# Designing a minibinder for a DUF4123 domain

The target is a DUF4123 domain-containing protein from Prevotellaceae.

Target sequence: MNILENQVLLNGKDIWTEYHVFLREEKAGEQKNLEALLTPAKMKAHVAVAFREEDGEKYSDRLLPRSEARDIKLHFAIMADSKAQFLQRYRRFVQALKTGNDGWLVWTFPTLGFEMRTFLTEFTPFDALTNLWVEEAHCGALHATFREPKPSF

Starting binder: GPPKVYPKENPDGTLDIIVEVENKKLADEYKDEAREELKALFGFYENVEVADYKIEPLSGGRYKIIFRIERQ

Modelled complex:
Amino acid sequence: MNILENQVLLNGKDIWTEYHVFLREEKAGEQKNLEALLTPAKMKAHVAVAFREEDGEKYSDRLLPRSEARDIKLHFAIMADSKAQFLQRYRRFVQALKTGNDGWLVWTFPTLGFEMRTFLTEFTPFDALTNLWVEEAHCGALHATFREPKPSF
Amino acid sequence: GPPKVYPKENPDGTLDIIVEVENKKLADEYKDEAREELKALFGFYENVEVADYKIEPLSGGRYKIIFRIERQ
Repeated sequence: MNILENQVLLNGKDIWTEYHVFLREEKAGEQKNLEALLTPAKMKAHVAVAFREEDGEKYSDRLLPRSEARDIKLHFAIMADSKAQFLQRYRRFVQALKTGNDGWLVWTFPTLGFEMRTFLTEFTPFDALTNLWVEEAHCGALHATFREPKPSF
Repeated sequence: GPPKVYPKENPDGTLDIIVEVENKKLADEYKDEAREELKALFGFYENVEVADYKIEPLSGGRYKIIFRIERQ
């Protein structure tokens, strides 16, 4: 089994096997992808009443905590043996993100025991990696933001 | 010019990242920076390590730096 296989699934498909895509960090020791995945959703504001002649705010005796949707930015790398293969893999991956399964993108991370149901909201500009990954585009970076309307945490 | 960088998937499931450079001086100059960038590139994955480099000659006075990416 390849070291990158079965690590990140999109709608049940391994993004390494299908596209030679994997999650990458910008600097050794950083964990931006893991931080994005594990940052809890923000809470919705509770409704308060504030009277001008009284200190503070008044809330119901029973609060109903509910989460906001959250946005998750993931940092991908795409690897290929040639510029032509890179562009093919890049276009296939971008198209898969835009299409999804009726627009839905279910991400599964088997080693984390984690799954999220999302949709694509935006791409950030494509970046070539450092000078090791020259203008020939044998490996490039792609960043995308996804919205999880009903976060599990 | 800038080095040529490409992957090679091995039969045992490990991955080599190969950096081809024009001469040994450039290999010695890039080896540590390249290793740090590869540690970042694969940094999301638990128990995946960038092994220490190997430098091997190629034809025409060129050299390659080989980084093996493997599961611990």

Every structure and change in binding described here is a computed prediction, not a measurement.

## The first strand and the loop after the helix

Q: The starting binder serves as the parent sequence until a mutant improves on it. Do V5T, E33K and Y45N together increase, decrease or preserve its predicted binding?

A: They decrease it sharply, and the mutant cannot be placed reliably. In the parent, strand residue Val5 rests on target Leu132 and Trp133, loop residue Tyr45 lies against target Leu4, Gln7, Phe22 and Leu23, and helix residue Glu33 has no steady partner. Changing two contacts and reversing a charge at once leaves the cause open.

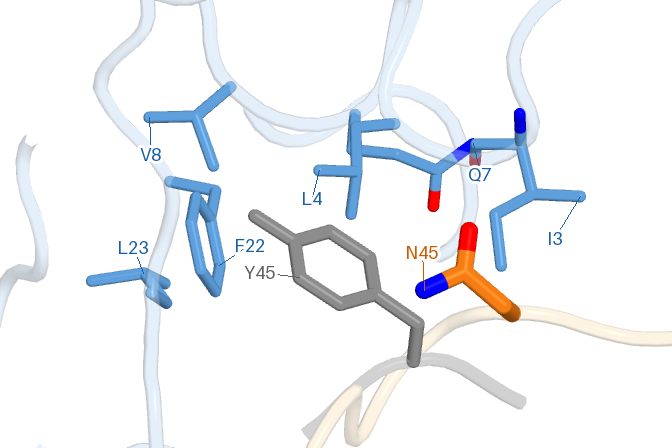
Y45N beside target Leu4, Gln7, Phe22 and Leu23, with the old side chain gray, the new one orange and target residues blue. Here and below, any dashes link polar atoms that lie close in one sampled model; the text follows the consensus of the predictions, so the two can differ.

Q: Would you keep the Y45S mutant or drop it?

A: Drop it; predicted binding suffers badly. No dependable complex emerges. Besides covering a largely nonpolar patch, Tyr45 hydrogen-bonds to the backbone of target Leu23. Serine is probably too short to take over either job.

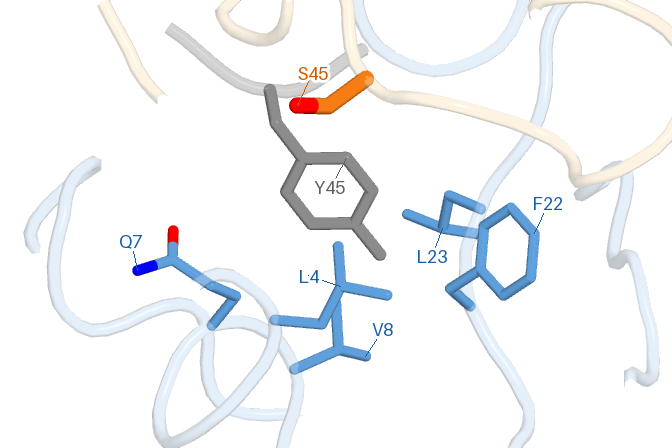
Y45S laid onto the parent's pose, with target Leu4, Gln7, Phe22 and Leu23.

Q: Does K4R reduce the binder's predicted affinity?

A: No, it seems steady, and the parent stays. Lys4, on the first strand, has no lasting contact, while arginine reaches target His138. The mutation preserves the charge, and the extra contact apparently adds little.

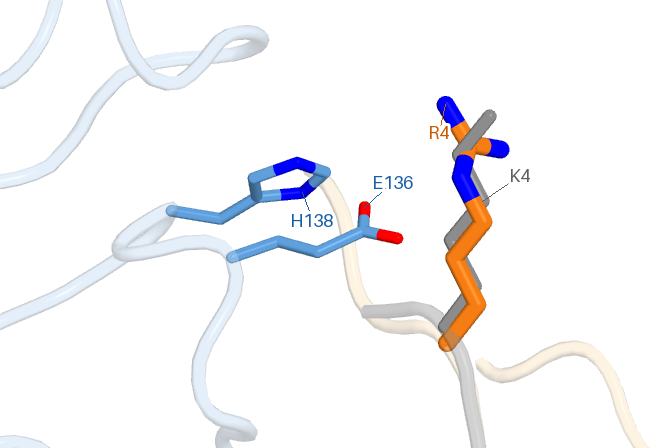
K4R with target Glu136 and His138.

Q: Classify the predicted effect of G13W, F44L and V48Y on binding: increased, decreased or unchanged?

A: Greatly decreased, with no trustworthy pose. Gly13, on the second strand, makes a backbone hydrogen bond with target Ile3, which Val48 also grazes. Loop residue Phe44 nestles among target Leu23, Asn33, Leu34 and Leu37. The new rings may crowd Ile3, or leucine may underfill the Phe44 site; this mutant cannot distinguish the two.

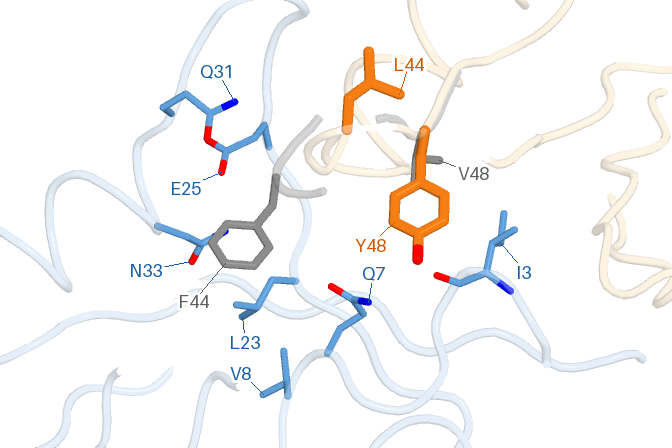
F44L and V48Y laid onto the parent's pose, with target Ile3, Gln7, Leu23 and Asn33.

Q: Is the mutant with A40G and L41A one to keep or to drop?

A: Either way; predicted binding hardly shifts, so the parent stays. At the end of the helix, Ala40 touches target Lys27 and bonds to the backbone of target Glu25, while Leu41 meets target Phe22. In the mutant, Gly40 only skims the target and Ala41 takes over the backbone bond.

Elsewhere, binder Val5 and Tyr6 gain target Cys139 and Asp81, but Phe42 loses target Met79, Arg71 loses its hydrogen bond to target Ile3, and Glu9 nears the like-charged target Glu5. Gains and losses may cancel.

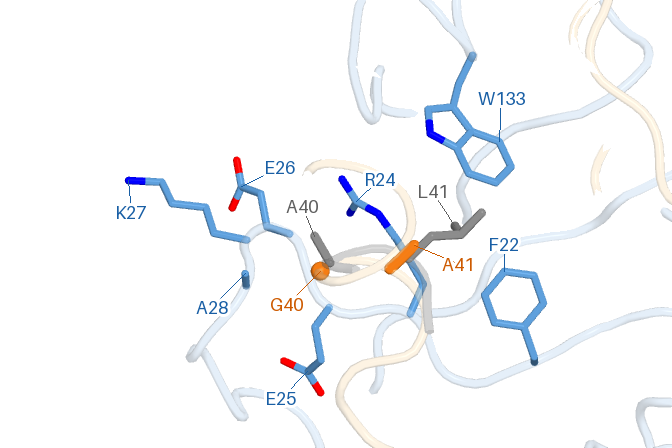
A40G and L41A with target Phe22, Arg24, Glu25 and Lys27.

Q: Do V5T and Y45N together lower predicted affinity?

A: No, it seems to increase, and this mutant becomes the parent sequence. Thr5 keeps valine's shape and contacts, and adds a hydrogen bond to the backbone of target Leu132. Binder Val19 now meets Leu132 too. Asn45 gives up the tyrosine's contacts and merely brushes target Gln7.

The new bond is a plausible source of the gain, though neither mutation is tested alone. The first mutant differs from this one only by E33K, which implicates Lys33 in that loss for reasons the contacts do not reveal.

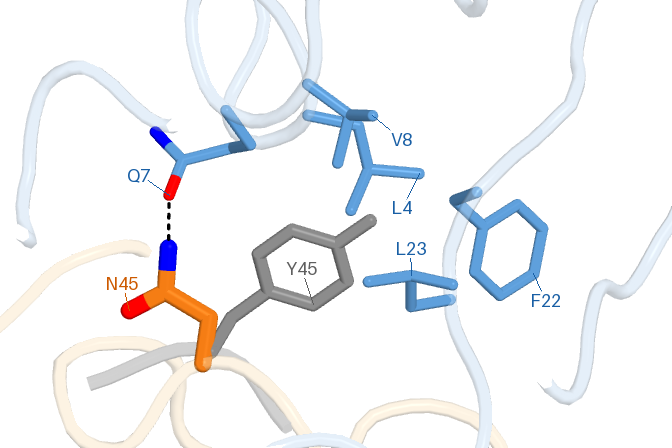
Y45N with target Leu4, Gln7, Phe22 and Leu23.

## The helix and the neighboring strands

Q: With A34Q, V48S and E70D, is predicted binding increased, decreased or unchanged?

A: Decreased, and by a lot. The binder finds no clear position. Helix residue Ala34 sits against target Leu132, where a longer, polar glutamine may fit poorly. Strand residues Val48 and Glu70 only graze target Ile3, but serine and aspartate favor strands less and could weaken the binder's sheet.

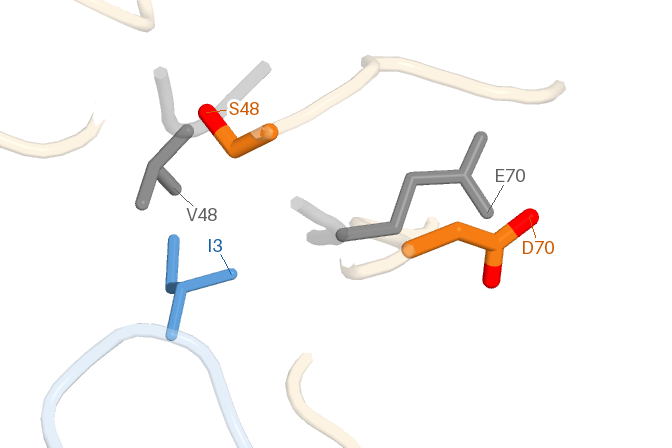
V48S and E70D with target Ile3.

Q: Would you keep L15I or drop it?

A: Drop it; predicted binding falls steeply. Leu15, on the second strand, has only glancing contact with target Ile3 and Met79, yet the mutant has no reliable pose. Isoleucine branches closer to the backbone, which may matter in this setting, but such light contacts do not explain the loss.

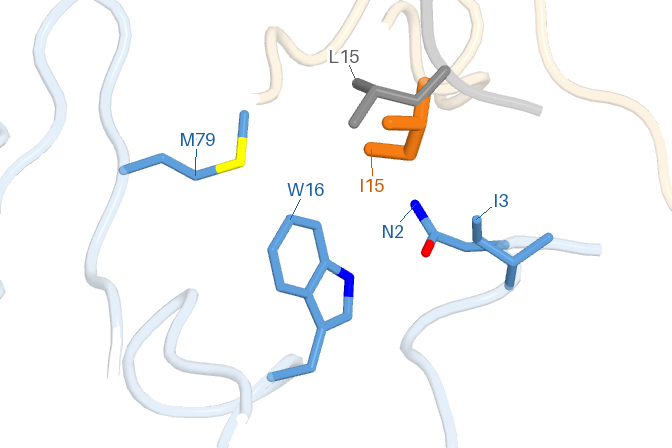
L15I with target Ile3, Trp16 and Met79.

Q: Does combining P7H, K39F and F44L reduce predicted affinity?

A: Yes, it seems to drop sharply, and the placement becomes uncertain. The mutations replace Pro7 on the first strand, against target Met79; Lys39 on the helix, against target Ala28; and Phe44, against target Leu23 and the helix containing Leu37. F44L recurs in a weakened mutant, but either companion could be responsible.

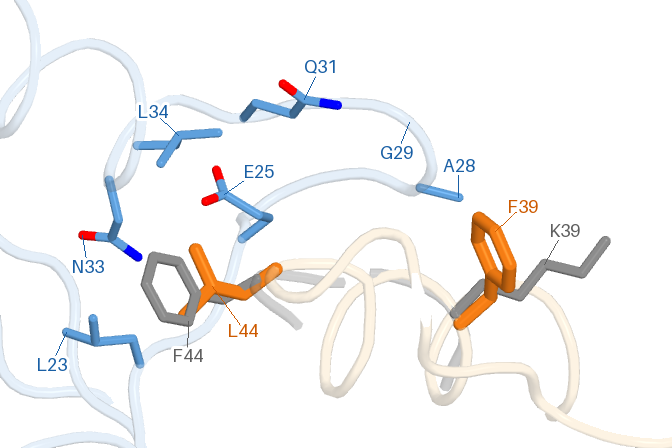
K39F and F44L with target Leu23, Ala28, Asn33 and Leu34.

Q: Classify the effect of E49K on predicted binding.

A: Increased, so Lys49 joins Thr5 and Asn45 in the parent sequence. Neither glutamate nor lysine at this third-strand position holds a contact with the target, and binder Arg71 loses its hydrogen bond to the backbone of target Ile3. The contacts do not account for the gain; longer-range electrostatics or an effect on the binder's own fold is possible.

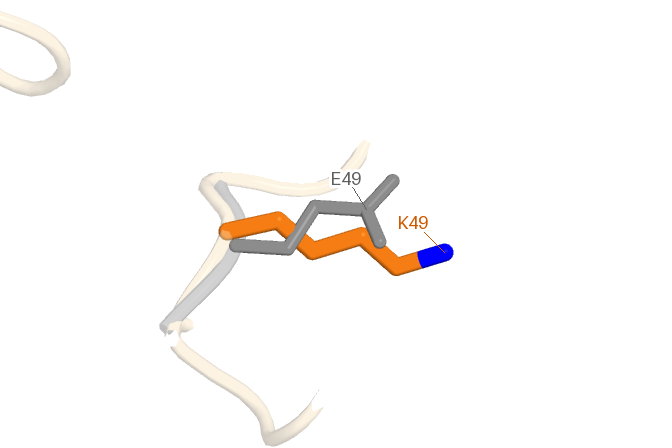
E49K, with no target residue near enough to draw.

## The helix end and the flanking loops

Q: Keep or drop the K39E mutant?

A: Either way; predicted binding stays about level, and Lys39 remains. The lysine leans on target Ala28, whereas glutamate hardly reaches it, and binder Pro7 slips away from target Ala80. Tolerance of a charge reversal suggests that this helix position contributes little.

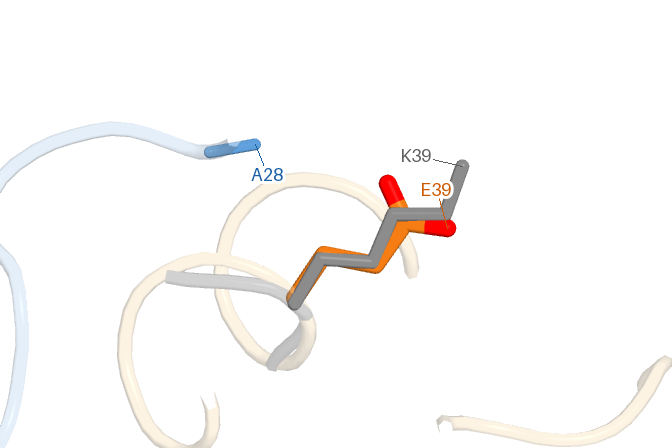
K39E with target Ala28.

Q: Do P7N, P11R and L41P reduce the binder's predicted affinity?

A: Yes, it seems to fall heavily, with no convincing complex. In this parent, Pro7 touches target Met79 and Ala80, loop residue Pro11 has no steady partner, and Leu41 fits among target Phe22, Arg24, Trp133 and Cys139. Since Ala41 is tolerated in an earlier mutant, proline's lack of a backbone NH and its tendency to distort helices are likelier problems than its size. The other mutations may share the blame.

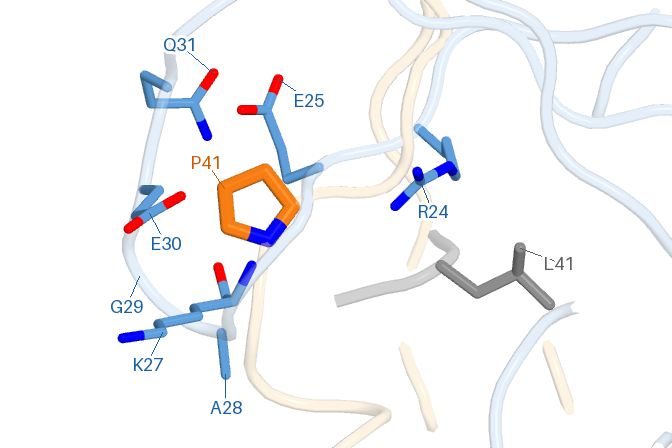
L41P laid onto the parent's pose, with target Arg24, Glu25 and Lys27.

Q: How would you classify predicted binding after P2E, F44L and N47Y?

A: Strongly decreased, and the pose is unresolved. Pro2, near the binder's N-terminus, touches target Glu135, so a glutamate there could be repelled. Loop residue Asn47 has no stable contact to lose. Phe44 again gives up the ring that meets target Leu23, Asn33 and Leu37, a suspicious pattern that still does not isolate F44L.

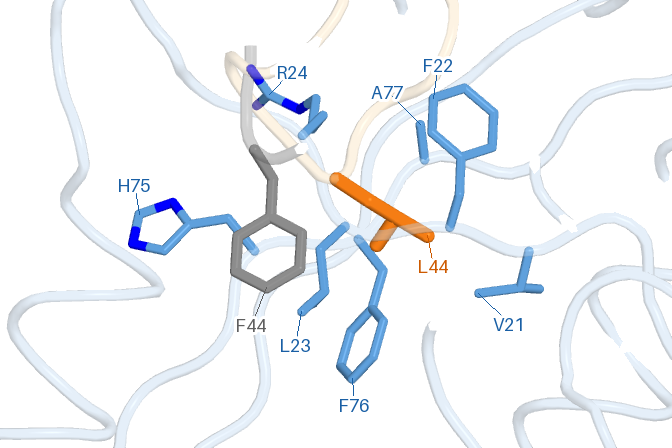
F44L laid onto the parent's pose, with target Phe22, Leu23 and Arg24.

## The strand beside target Ile3

Q: Would you carry I69R forward or drop it?

A: Drop it; predicted binding is much weaker. Ile69, on the fifth strand, makes slight contact with target Ile3, and the arginine mutant settles nowhere with confidence. A long, charged side chain may disturb nonpolar packing here, perhaps within the binder itself.

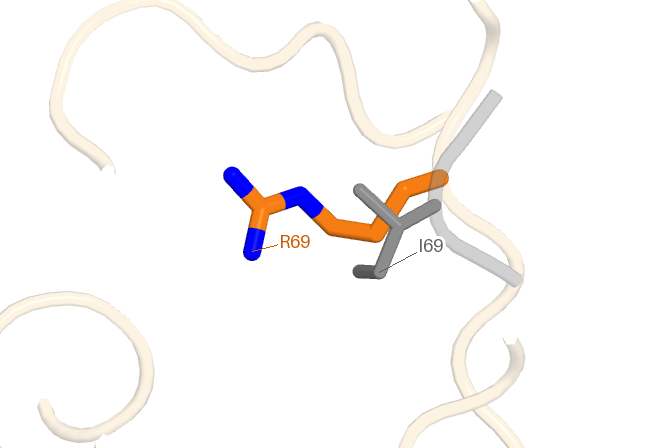
I69R laid onto the parent's pose, with no target residue near enough to draw.

Q: Does I69T weaken predicted affinity?

A: Yes, it seems to decrease greatly. Thr69 actually makes fuller contact with target Ile3 than isoleucine does, but the binder adopts a different pose. Threonine retains the branching while being smaller and more polar. Together with I69R, this suggests that nonpolar bulk at position 69 helps maintain the binding arrangement.

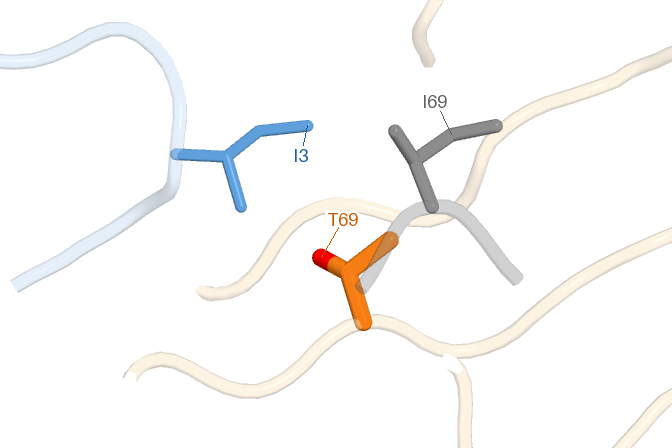
I69T with target Ile3.

## Along the helix and into its loop

Q: Do D12Y, E33N and G43S leave predicted binding increased, decreased or unchanged?

A: Decreased by a wide margin. Loop position 12 grazes target Met1 with either residue, while Asn33 loses the faint contact Glu33 has with target Asn131. Just past the helix, Gly43 hydrogen-bonds through its backbone to target Gln31; Ser43 lacks that bond and skims target Glu25 and Glu30 instead. Binder Ile17 also loses target Trp133. The loop may need glycine's flexibility, although G43S is not tested alone.

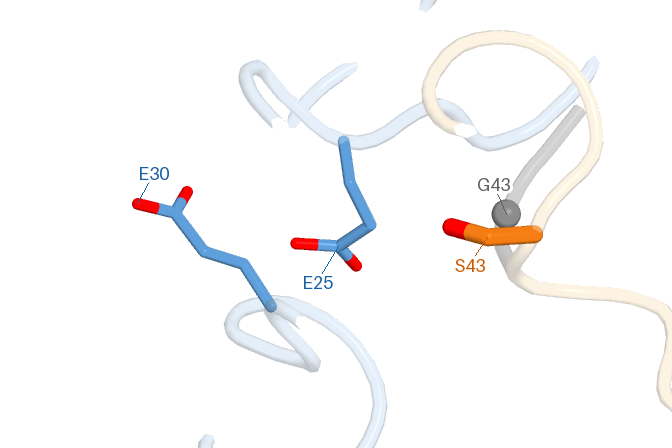
G43S with target Glu25 and Glu30.

Q: Would you keep or drop the mutant with A34F and F42M?

A: Drop it; predicted binding suffers severely, and no secure pose remains. Both positions are on the helix. Ala34 already touches target Leu132, so phenylalanine may crowd it, as glutamine might. Phe42 presents a flat ring to target Leu4 and Phe22 that flexible methionine may imitate poorly. Either change could be at fault.

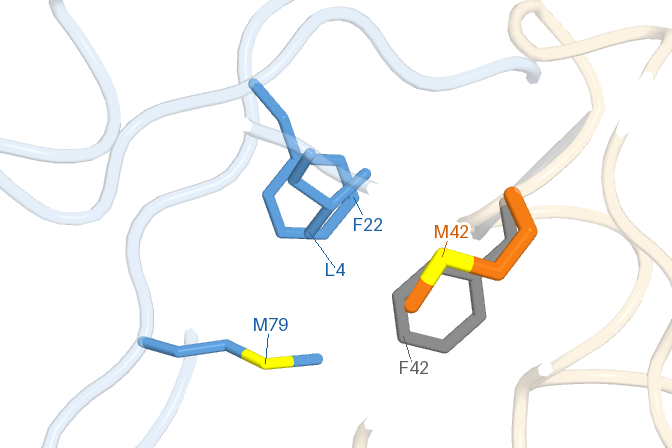
F42M with target Leu4, Phe22 and Met79.

Q: Do L15I, Y30W and R35Y together reduce predicted affinity?

A: No, it seems to increase greatly, and all three enter the parent sequence. Where Leu15 only brushes target Met79, Ile15 engages target Ile3, Leu4 and Trp16. On the helix, Tyr30 has no steady partner, but the larger Trp30 reaches target Asn131 and Leu132. Position 35 has no steady contact before or after.

Binder Pro2 gains target Val134, and Tyr6 and Pro7 gain target His138, while Pro7 loses target Ala80 and Ile17 loses target Met79. Broader nonpolar contact plausibly explains the improvement. L15I alone is strongly unfavorable in an earlier parent, so its effect appears to depend on its companions or on Lys49.

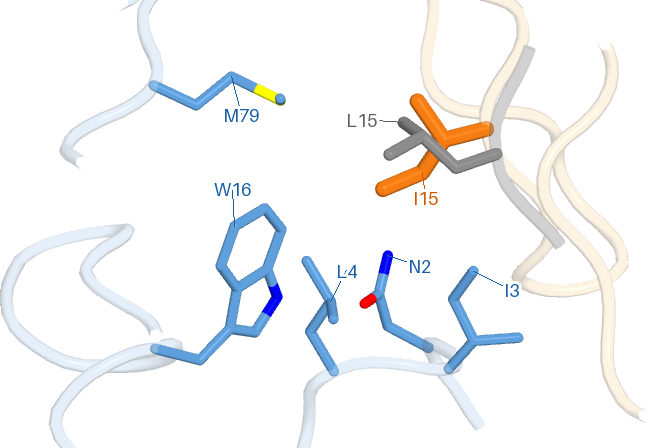
L15I with target Ile3, Leu4, Trp16 and Met79.

Q: Classify the predicted effect of N45L on binding.

A: Sharply decreased, so Asn45 stays. Both residues contact target Gln7. Binder Ala40 gains target Ala28 and Arg71 recovers its bond to target Ile3, but distant Pro2, Pro3 and Lys4 lose target Val134, Leu132 and Glu136, respectively. Leucine may alter the loop and tilt the binder. With Tyr45 and Asn45 workable but serine and leucine unfavorable, neither size nor hydrophobicity alone explains this position.

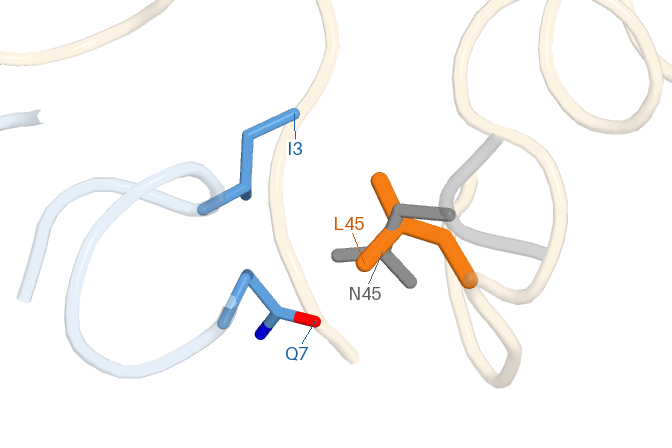
N45L with target Ile3 and Gln7.

## The whole interface

The best design carries V5T, L15I, Y30W, R35Y, Y45N and E49K. It has a confidently modelled interface and is predicted to bind far better than the starting binder.

Final sequence: GPPKTYPKENPDGTIDIIVEVENKKLADEWKDEAYEELKALFGFNENVKVADYKIEPLSGGRYKIIFRIERQ

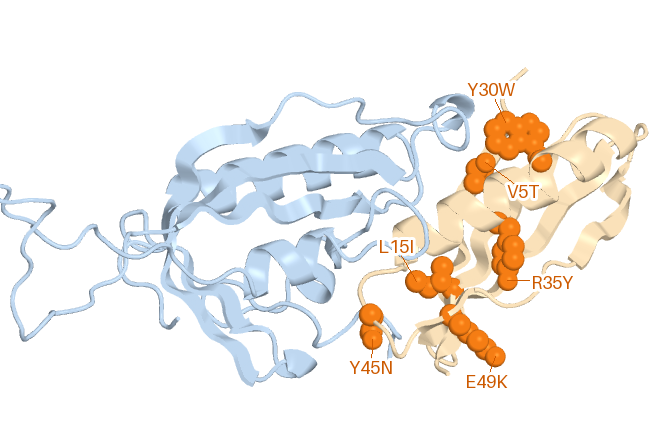
The final complex, with the target pale blue, the binder pale orange and the side chains that differ from the start as orange spheres.

Around target Leu132 and Trp133, the predictions favor a broad nonpolar cover from binder Ile17, Val19, Trp30, Leu38 and a small Ala34, with Thr5 adding a hydrogen bond to the target backbone. Around target Phe22 and Leu23, they favor retaining aromatic Phe42 and Phe44, flexible Gly43 and polar Asn45. Leu41 fits here but can shrink to alanine alongside A40G. Near target Ile3, they favor the backbone pairing of Gly13 and the nonpolar side chains of Val48, Ile69 and, in its final context, Ile15. Lys49 is favored without any steady contact, while positions 4 and 39 tolerate the changes tried.

The clearest things to avoid, according to the predictions, are serine or leucine at 45, arginine or threonine at 69, lysine at 33, and L15I without its supporting mutations. Leucine at 44, proline at 41, serine at 43, replacements for Pro7 and larger residues at 34 are also suspect, though each appears only alongside other mutations.